The target was large ribosomal subunit protein eL33: MKGKILSYRRGRRKQNVNQMLIEVENVTSKEDAEKLVGKKLVWETPGGREIKGELIAVHGGKGVLRAKFERNLPGQSITTFVEIEG

The starting binder was a nanobody, numbered sequentially here: QVQLQESGGGLVQAGGSLRLSCAASGHTENIGRIGWFRQAPGKEREFVGAIRWNFHFVSYADSVKDRFTISRDNAKNTVYLEMNNLKPEDTAVYYCAARSSGHFFLYEPRYDHYWGQGTQVTVSS

Here is the predicted structure of the unmutated complex.
């Protein structure tokens, strides 16, 4: 399934840069988002390198989740897409 | 260059099962992922599911989730689509595609590098 990177967790330079807010396609409720906690996801660099992560928590009530990635994501990742397993 | 060959299509009764194969040959070291797509008559080609070559990371379209399973053979350059509880609306030509990078869920012709010729699946009621 498809997700969109909205922002870093805290939106500023002092935030965890390996944690991102993800808006998941066709997920609009907290209840449906909770079913996705624990799922793997991947972001690809422009050069095709894969950076793996995991959905670790629900954020808010509208189908946004927090993801933790294996390394820091660059600011250019914001507004781009991720692939979510399942 | 990479070449893809689908096999395993055919006619099956509703509720039945089929297993499709996608065999990759040539420079397979450049494959990052294999995806399955399907096209019914008069409809656009649609994403079915994909597997990343170097990981056990699989994604599915919602319409086939829990009925279809994608796997690969570690000893071969072959990816399988196991289709269970088939329905008449699953009738289509099934294609596999290979890419070095990019997300298959954004089905756009400019991102697909290699396609198979397709295999027909027909589900009768």
């Amino acid at each position: 399934m498809k997700g969109k990177i909205l922002s870093y967790r805290r939106g500023r330079r002092k935030q965890n840069v390996n944690q991102m807010l993800i808006e998941v396609e066709n997920v609009t409720s907290k209840e449906d988002a909770e079913k996705l906690v624990g799922k793997k996801l991947v972001w690809e660099t422009p050069g095709g390198r894969e950076i793996k992560g995991e959905l670790i928590a629900v954020h808010g009530g509208k189908g946004v989740l927090r993801a933790k990635f294996e390394r820091n994501l660059p600011g250019q990742s914001i507004t781009t897409f991720v692939e979510i397993e399942g | 260059q990479v070449q893809l060959q689908e096999s395993g299509g055919g006619l099956v009764q509703a509720g039945g099962s089929l297993r499709l194969s996608c065999a990759a040959s040539g420079h397979t070291e450049n494959i990052g992922r294999i995806g399955w797509f399907r096209q019914a008559p008069g409809k656009e080609r649609e994403f079915v599911g994909a597997i990343r070559w170097n990981f056990h990371f699989v994604s599915y379209a919602d319409s086939v989730k829990d009925r279809f399973t994608i796997s690969r053979d570690n000893a071969k350059n072959t990816v399988y689509l196991e289709m269970n509880n088939l329905k008449p609306e699953d009738t289509a030509v099934y294609y596999c595609a290979a890419r070095s990078s990019g997300h298959f869920f954004l089905y756009e012709p400019r991102y697909d590098h290699y396609w198979g010729q397709g295999t027909q699946v027909t589900v009768s009621s």

All structures and binding effects below are computed estimates that would need to be confirmed by experiment.

The first design, G102P with H103S, underperformed the starting nanobody in predicted binding. In CDR3, G102 had made a backbone hydrogen bond to target E44, while H103 packed against target E44, V82 and E83 and hydrogen-bonded to the backbone of F81. The variant could not be placed reliably. Proline lacks an amide hydrogen and may have broken the bond to E44, although neither substitution was tested alone.

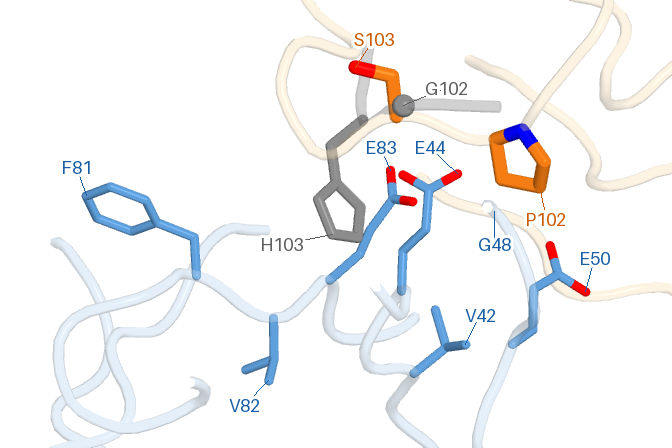
G102P and H103S near target E44, F81, V82 and E83, with old side chains gray, new ones orange and target residues blue. Each close-up shows one of several predicted models, with close polar atoms joined by dashes; only those that persist from model to model count as bonds in the text.

The predicted outcome of S59T with H103G was an improvement. T59, in CDR2, kept the hydrogen bond to target E83, whereas G103 gave up nearly all the histidine's contacts. Binder F55 gained packing against target V42, but binder R33 lost its salt bridges to target E44 and E50, and binder F105 left target K2. These contacts did not readily explain the gain. The design became the incumbent.

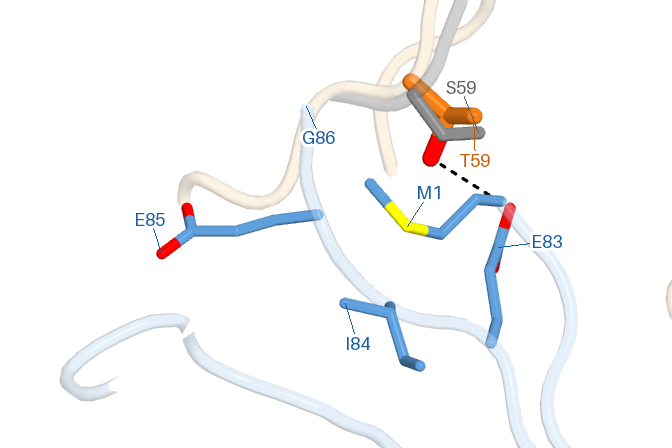
S59T beside target M1, E83 and E85.

Relative to the incumbent, R52Y made the nanobody a much poorer predicted binder. R52, in CDR2, had packed against target V42 and formed salt bridges with target E44, E50 and E83. No dependable model of the complex emerged with tyrosine, probably because a neutral ring could not balance this cluster of carboxylates.

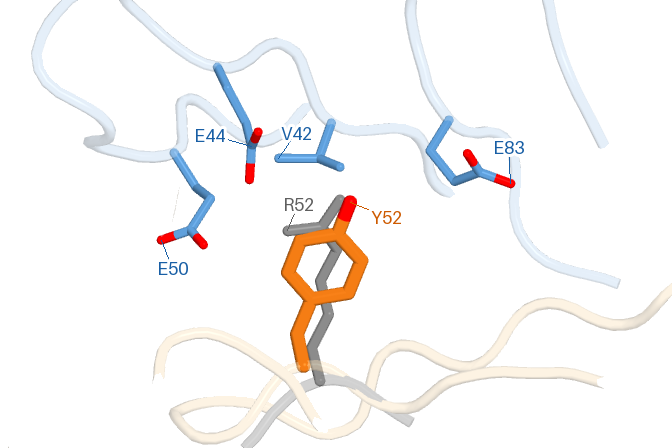
R52Y among target V42, E44, E50 and E83.

The variant combining F57I and F104R was predicted to be strongly affinity-lowering. The CDR2 residue F57 had lain across target K40, L41, V42, E83, I84 and E85, while F104 in CDR3 only grazed target E44. The variant's position on the target was uncertain. Losing the broad ring at 57 plausibly contributed, but the pair could not be separated here.

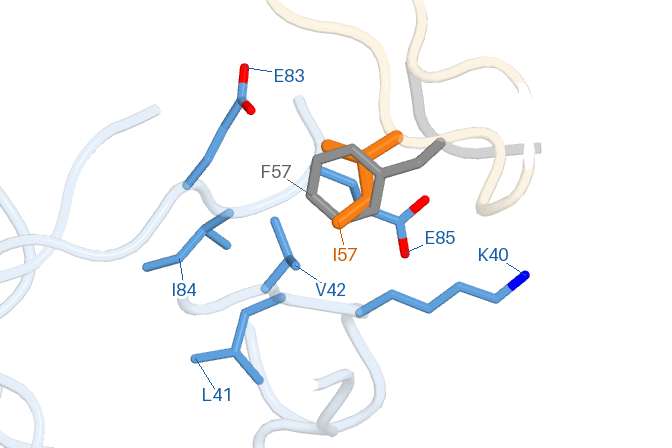
F57I against target K40 to V42 and E83 to E85.

Following F55L and F105Y, the modelled complex showed severely impaired binding. Binder F55 had rested on target V42, E50 and K52, and binder F105 on target F81 and V82. The smaller leucine or the added hydroxyl may have disturbed these patches, but without a reliable structure the cause remained open.

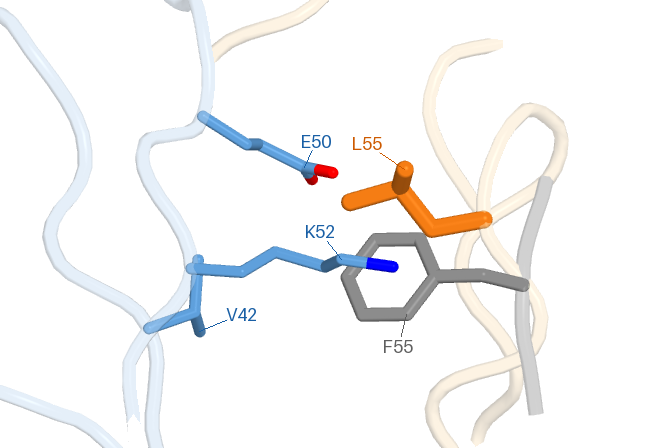
F55L near target V42, E50 and K52.

Applied to the incumbent, V58T with T59S disfavored predicted binding. Both CDR2 positions kept their hydrogen bonds, 58 from backbone to backbone with target G86, and 59 with target E83. Each substitution removed a methyl group, one replacing it with a hydroxyl, but the contacts offered no explanation for the loss.

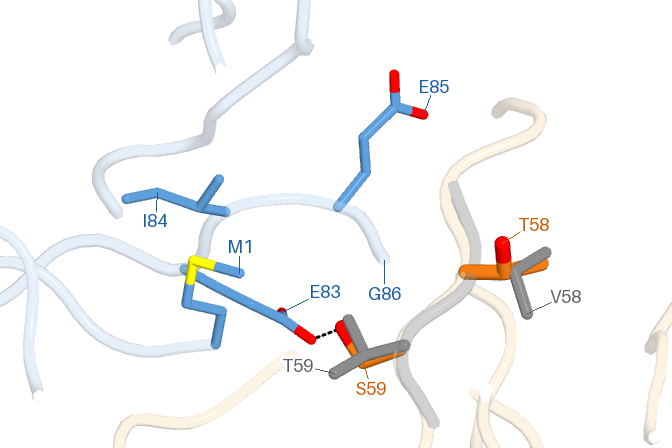
V58T and T59S near target E83, E85 and G86.

The design carrying F57Y and Y107W greatly underperformed the incumbent in computed binding, and its placement was unreliable. Tyrosine added a hydroxyl to the closely packed ring at 57, while tryptophan removed the CDR3 hydroxyl that had probably supplied Y107's hydrogen bond to target E83. Either could have been responsible.

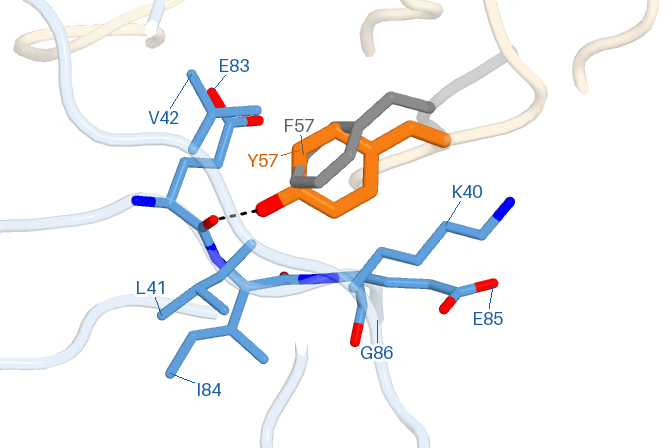
F57Y beside target K40, V42, I84 and E85.

For R52H with F55E, the predicted outcome was a large loss, with no trustworthy binding geometry. Histidine is shorter than arginine and mostly neutral, so it was unlikely to maintain the salt bridges to target E44, E50 and E83. Glutamate at 55 also put a negative charge where a ring had touched target E50. Both changes seemed ill suited to this acidic surface.

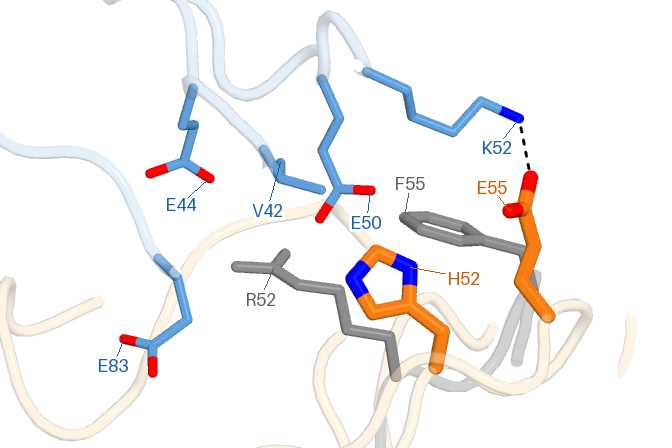
R52H and F55E near target E44, E50, K52 and E83.

Relative to the incumbent, V58T alone gave a poorer predicted binder. The backbone hydrogen bond to target G86 persisted, so the contacts again left the loss unexplained. Valine may have helped support the nanobody's own structure. This substitution could have accounted for the earlier decline with T59S.

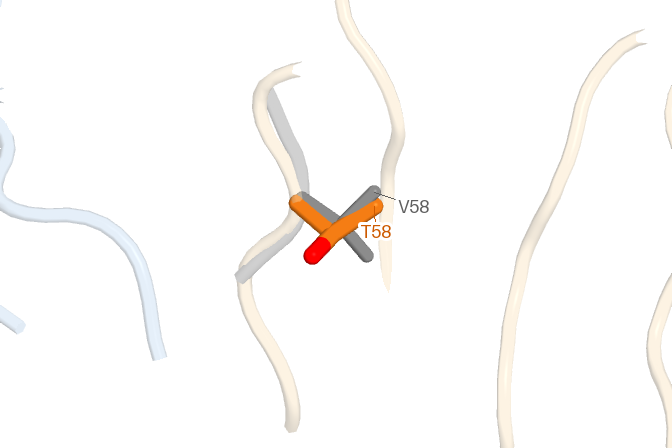
V58T, with no target residue close enough to be drawn.

Variant F105L was computed to be roughly affinity-preserving. Leucine kept the phenylalanine's packing against target F81 and V82 and also reached target K2 and E83. An aliphatic side chain evidently could serve here, but the wider contact brought no clear benefit, and the incumbent retained F105.

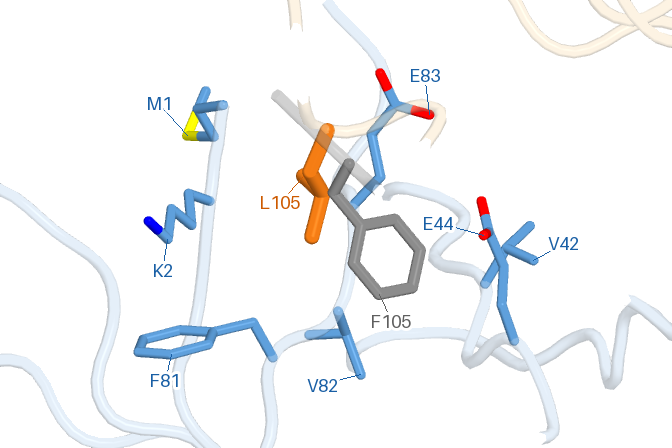
F105L near target K2, F81, V82 and E83.

After F55I and F57H, the complex showed greatly impaired predicted binding and could not be modelled with confidence. Both CDR2 phenylalanines flanking target V42 had been replaced, one by a branched chain and the other by a smaller, polar ring. Reduced nonpolar coverage was a likely cause, though the share of each was unknown.

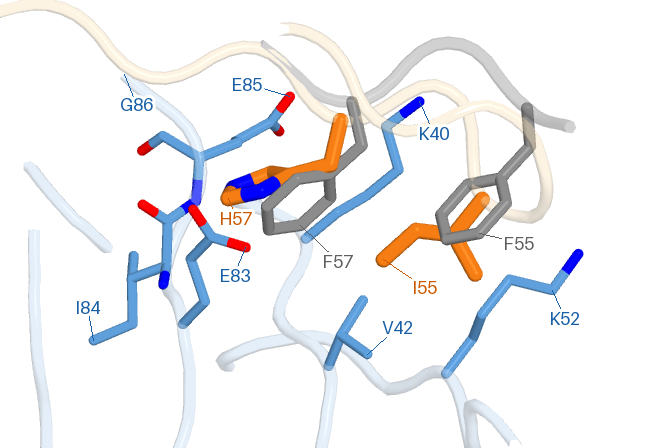
F55I and F57H, laid onto the earlier design's pose, near target K40, V42, K52 and E85.

Introduced into the incumbent, F104R with L106S favored predicted binding. The old CDR3 side chains had only brushed target E44 and K2, respectively, and neither new one made a stable contact. Elsewhere, binder T59 gained packing against target E83 and E85, and binder S101 against target G48. The benefit may therefore have been indirect, perhaps through a resettled loop. This design became the incumbent.

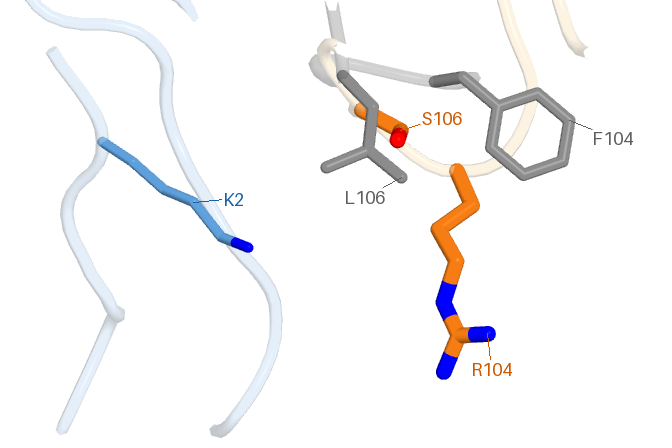
F104R and L106S, with target K2.

The F57I variant, now with no second substitution, underperformed the new incumbent in predicted binding. Isoleucine kept most of the ring's contacts but no longer reached target I84. Binder T59 gained a hydrogen bond to the backbone of target M1, yet binder F55, T59 and Y107 lost packing against target E50, E85 and E83, respectively. The flat ring apparently seated its neighbors as well as covering its own patch.

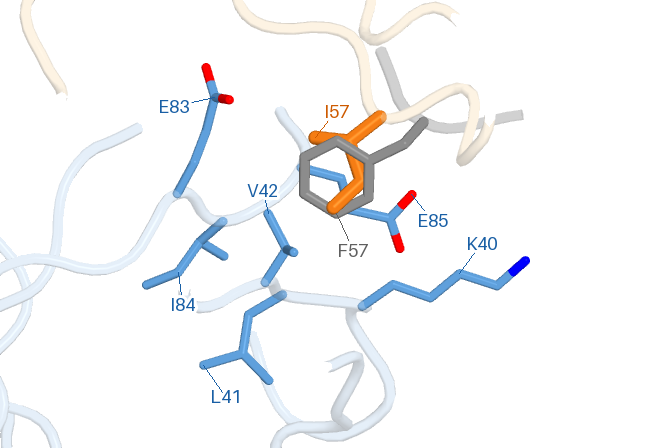
F57I near target K40, V42, I84 and E85.

The outcome of T59H with G103Y was a large predicted loss. H59 packed against target G86 but lost threonine's hydrogen bond to target E83. Y103 made a backbone hydrogen bond to target E44, while binder G102 lost its own. Binder Y60 also lost its backbone bond to target G86, and binder S101 left target G48. The bulkier residues may have displaced both loops.

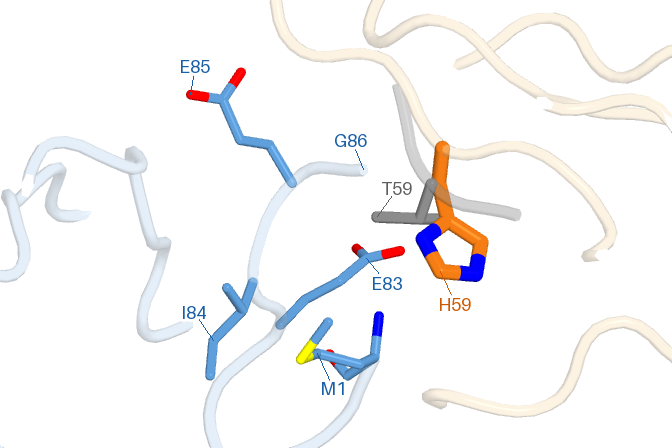
T59H beside target E83, E85 and G86.

Compared with the incumbent, S101L made the nanobody a better predicted binder. Serine, in CDR3, had touched only target G48, whereas leucine also packed against target E44 and E50. Its larger nonpolar side chain probably covered the glutamates' methylene groups, outweighing the packing that binder T59 lost against target E83 and E85. It was carried forward in the new incumbent.

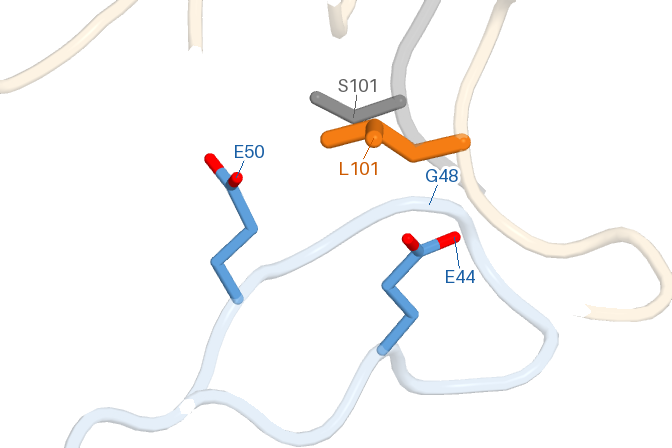
S101L against target E44, G48 and E50.

The variant with R52H and G102A was predicted to be strongly affinity-lowering, and it yielded no reliable complex. Histidine again replaced the arginine that paired with target E44, E50 and E83, while alanine added a methyl group where the CDR3 backbone bonded to E44. Charge loss would fit every replacement tried at 52, although alanine may have contributed.

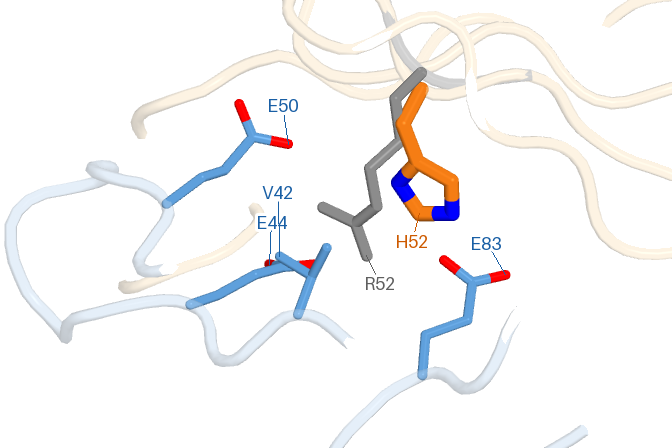
R52H, laid onto the earlier design's pose, near target V42, E44, E50 and E83.

The best design overall carried S59T, S101L, H103G, F104R and L106S. It had a confidently modelled interface and far better predicted binding than the starting nanobody.

Its sequence was: QVQLQESGGGLVQAGGSLRLSCAASGHTENIGRIGWFRQAPGKEREFVGAIRWNFHFVTYADSVKDRFTISRDNAKNTVYLEMNNLKPEDTAVYYCAARSLGGRFSYEPRYDHYWGQGTQVTVSS

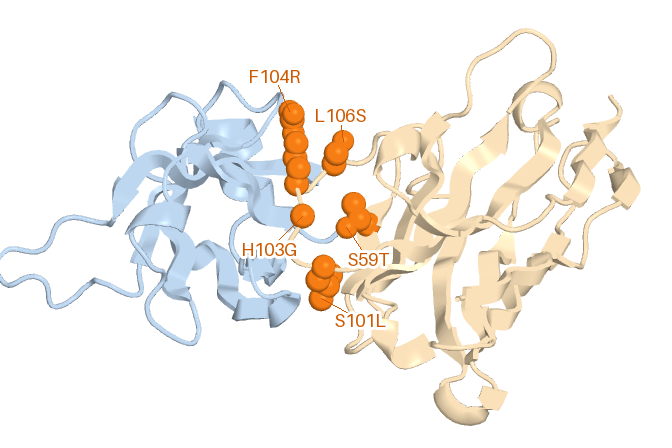
The final complex, with the target pale blue, the binder pale orange and side chains that differ from the start shown as orange spheres.

Against this target, the predictions favored positive charge facing the glutamates, surrounded by nonpolar packing. Binder R52 paired with target E44, E50 and E83, joined in the final model by binder R99 at E44. The binder's phenylalanines at 55 and 57 covered the surface around target V42, leucine at 101 covered target E44, G48 and E50, and either phenylalanine or leucine served at 105 beside target F81. Binder T59 and Y107 hydrogen-bonded to target E83, while the backbones of binder V58 and Y60 held target G86, and that of binder G102 held target E44.

The predictions also favored glycine at binder position 103 and the polar pair at 104 and 106, though none of these was tested singly. They argued most directly against tyrosine at 52, isoleucine at 57 and threonine at 58. On the less decisive evidence of paired substitutions, they also discouraged histidine at 52, replacing F55, G102 or Y107, polar rings at 57, and bulky residues at 59 and 103.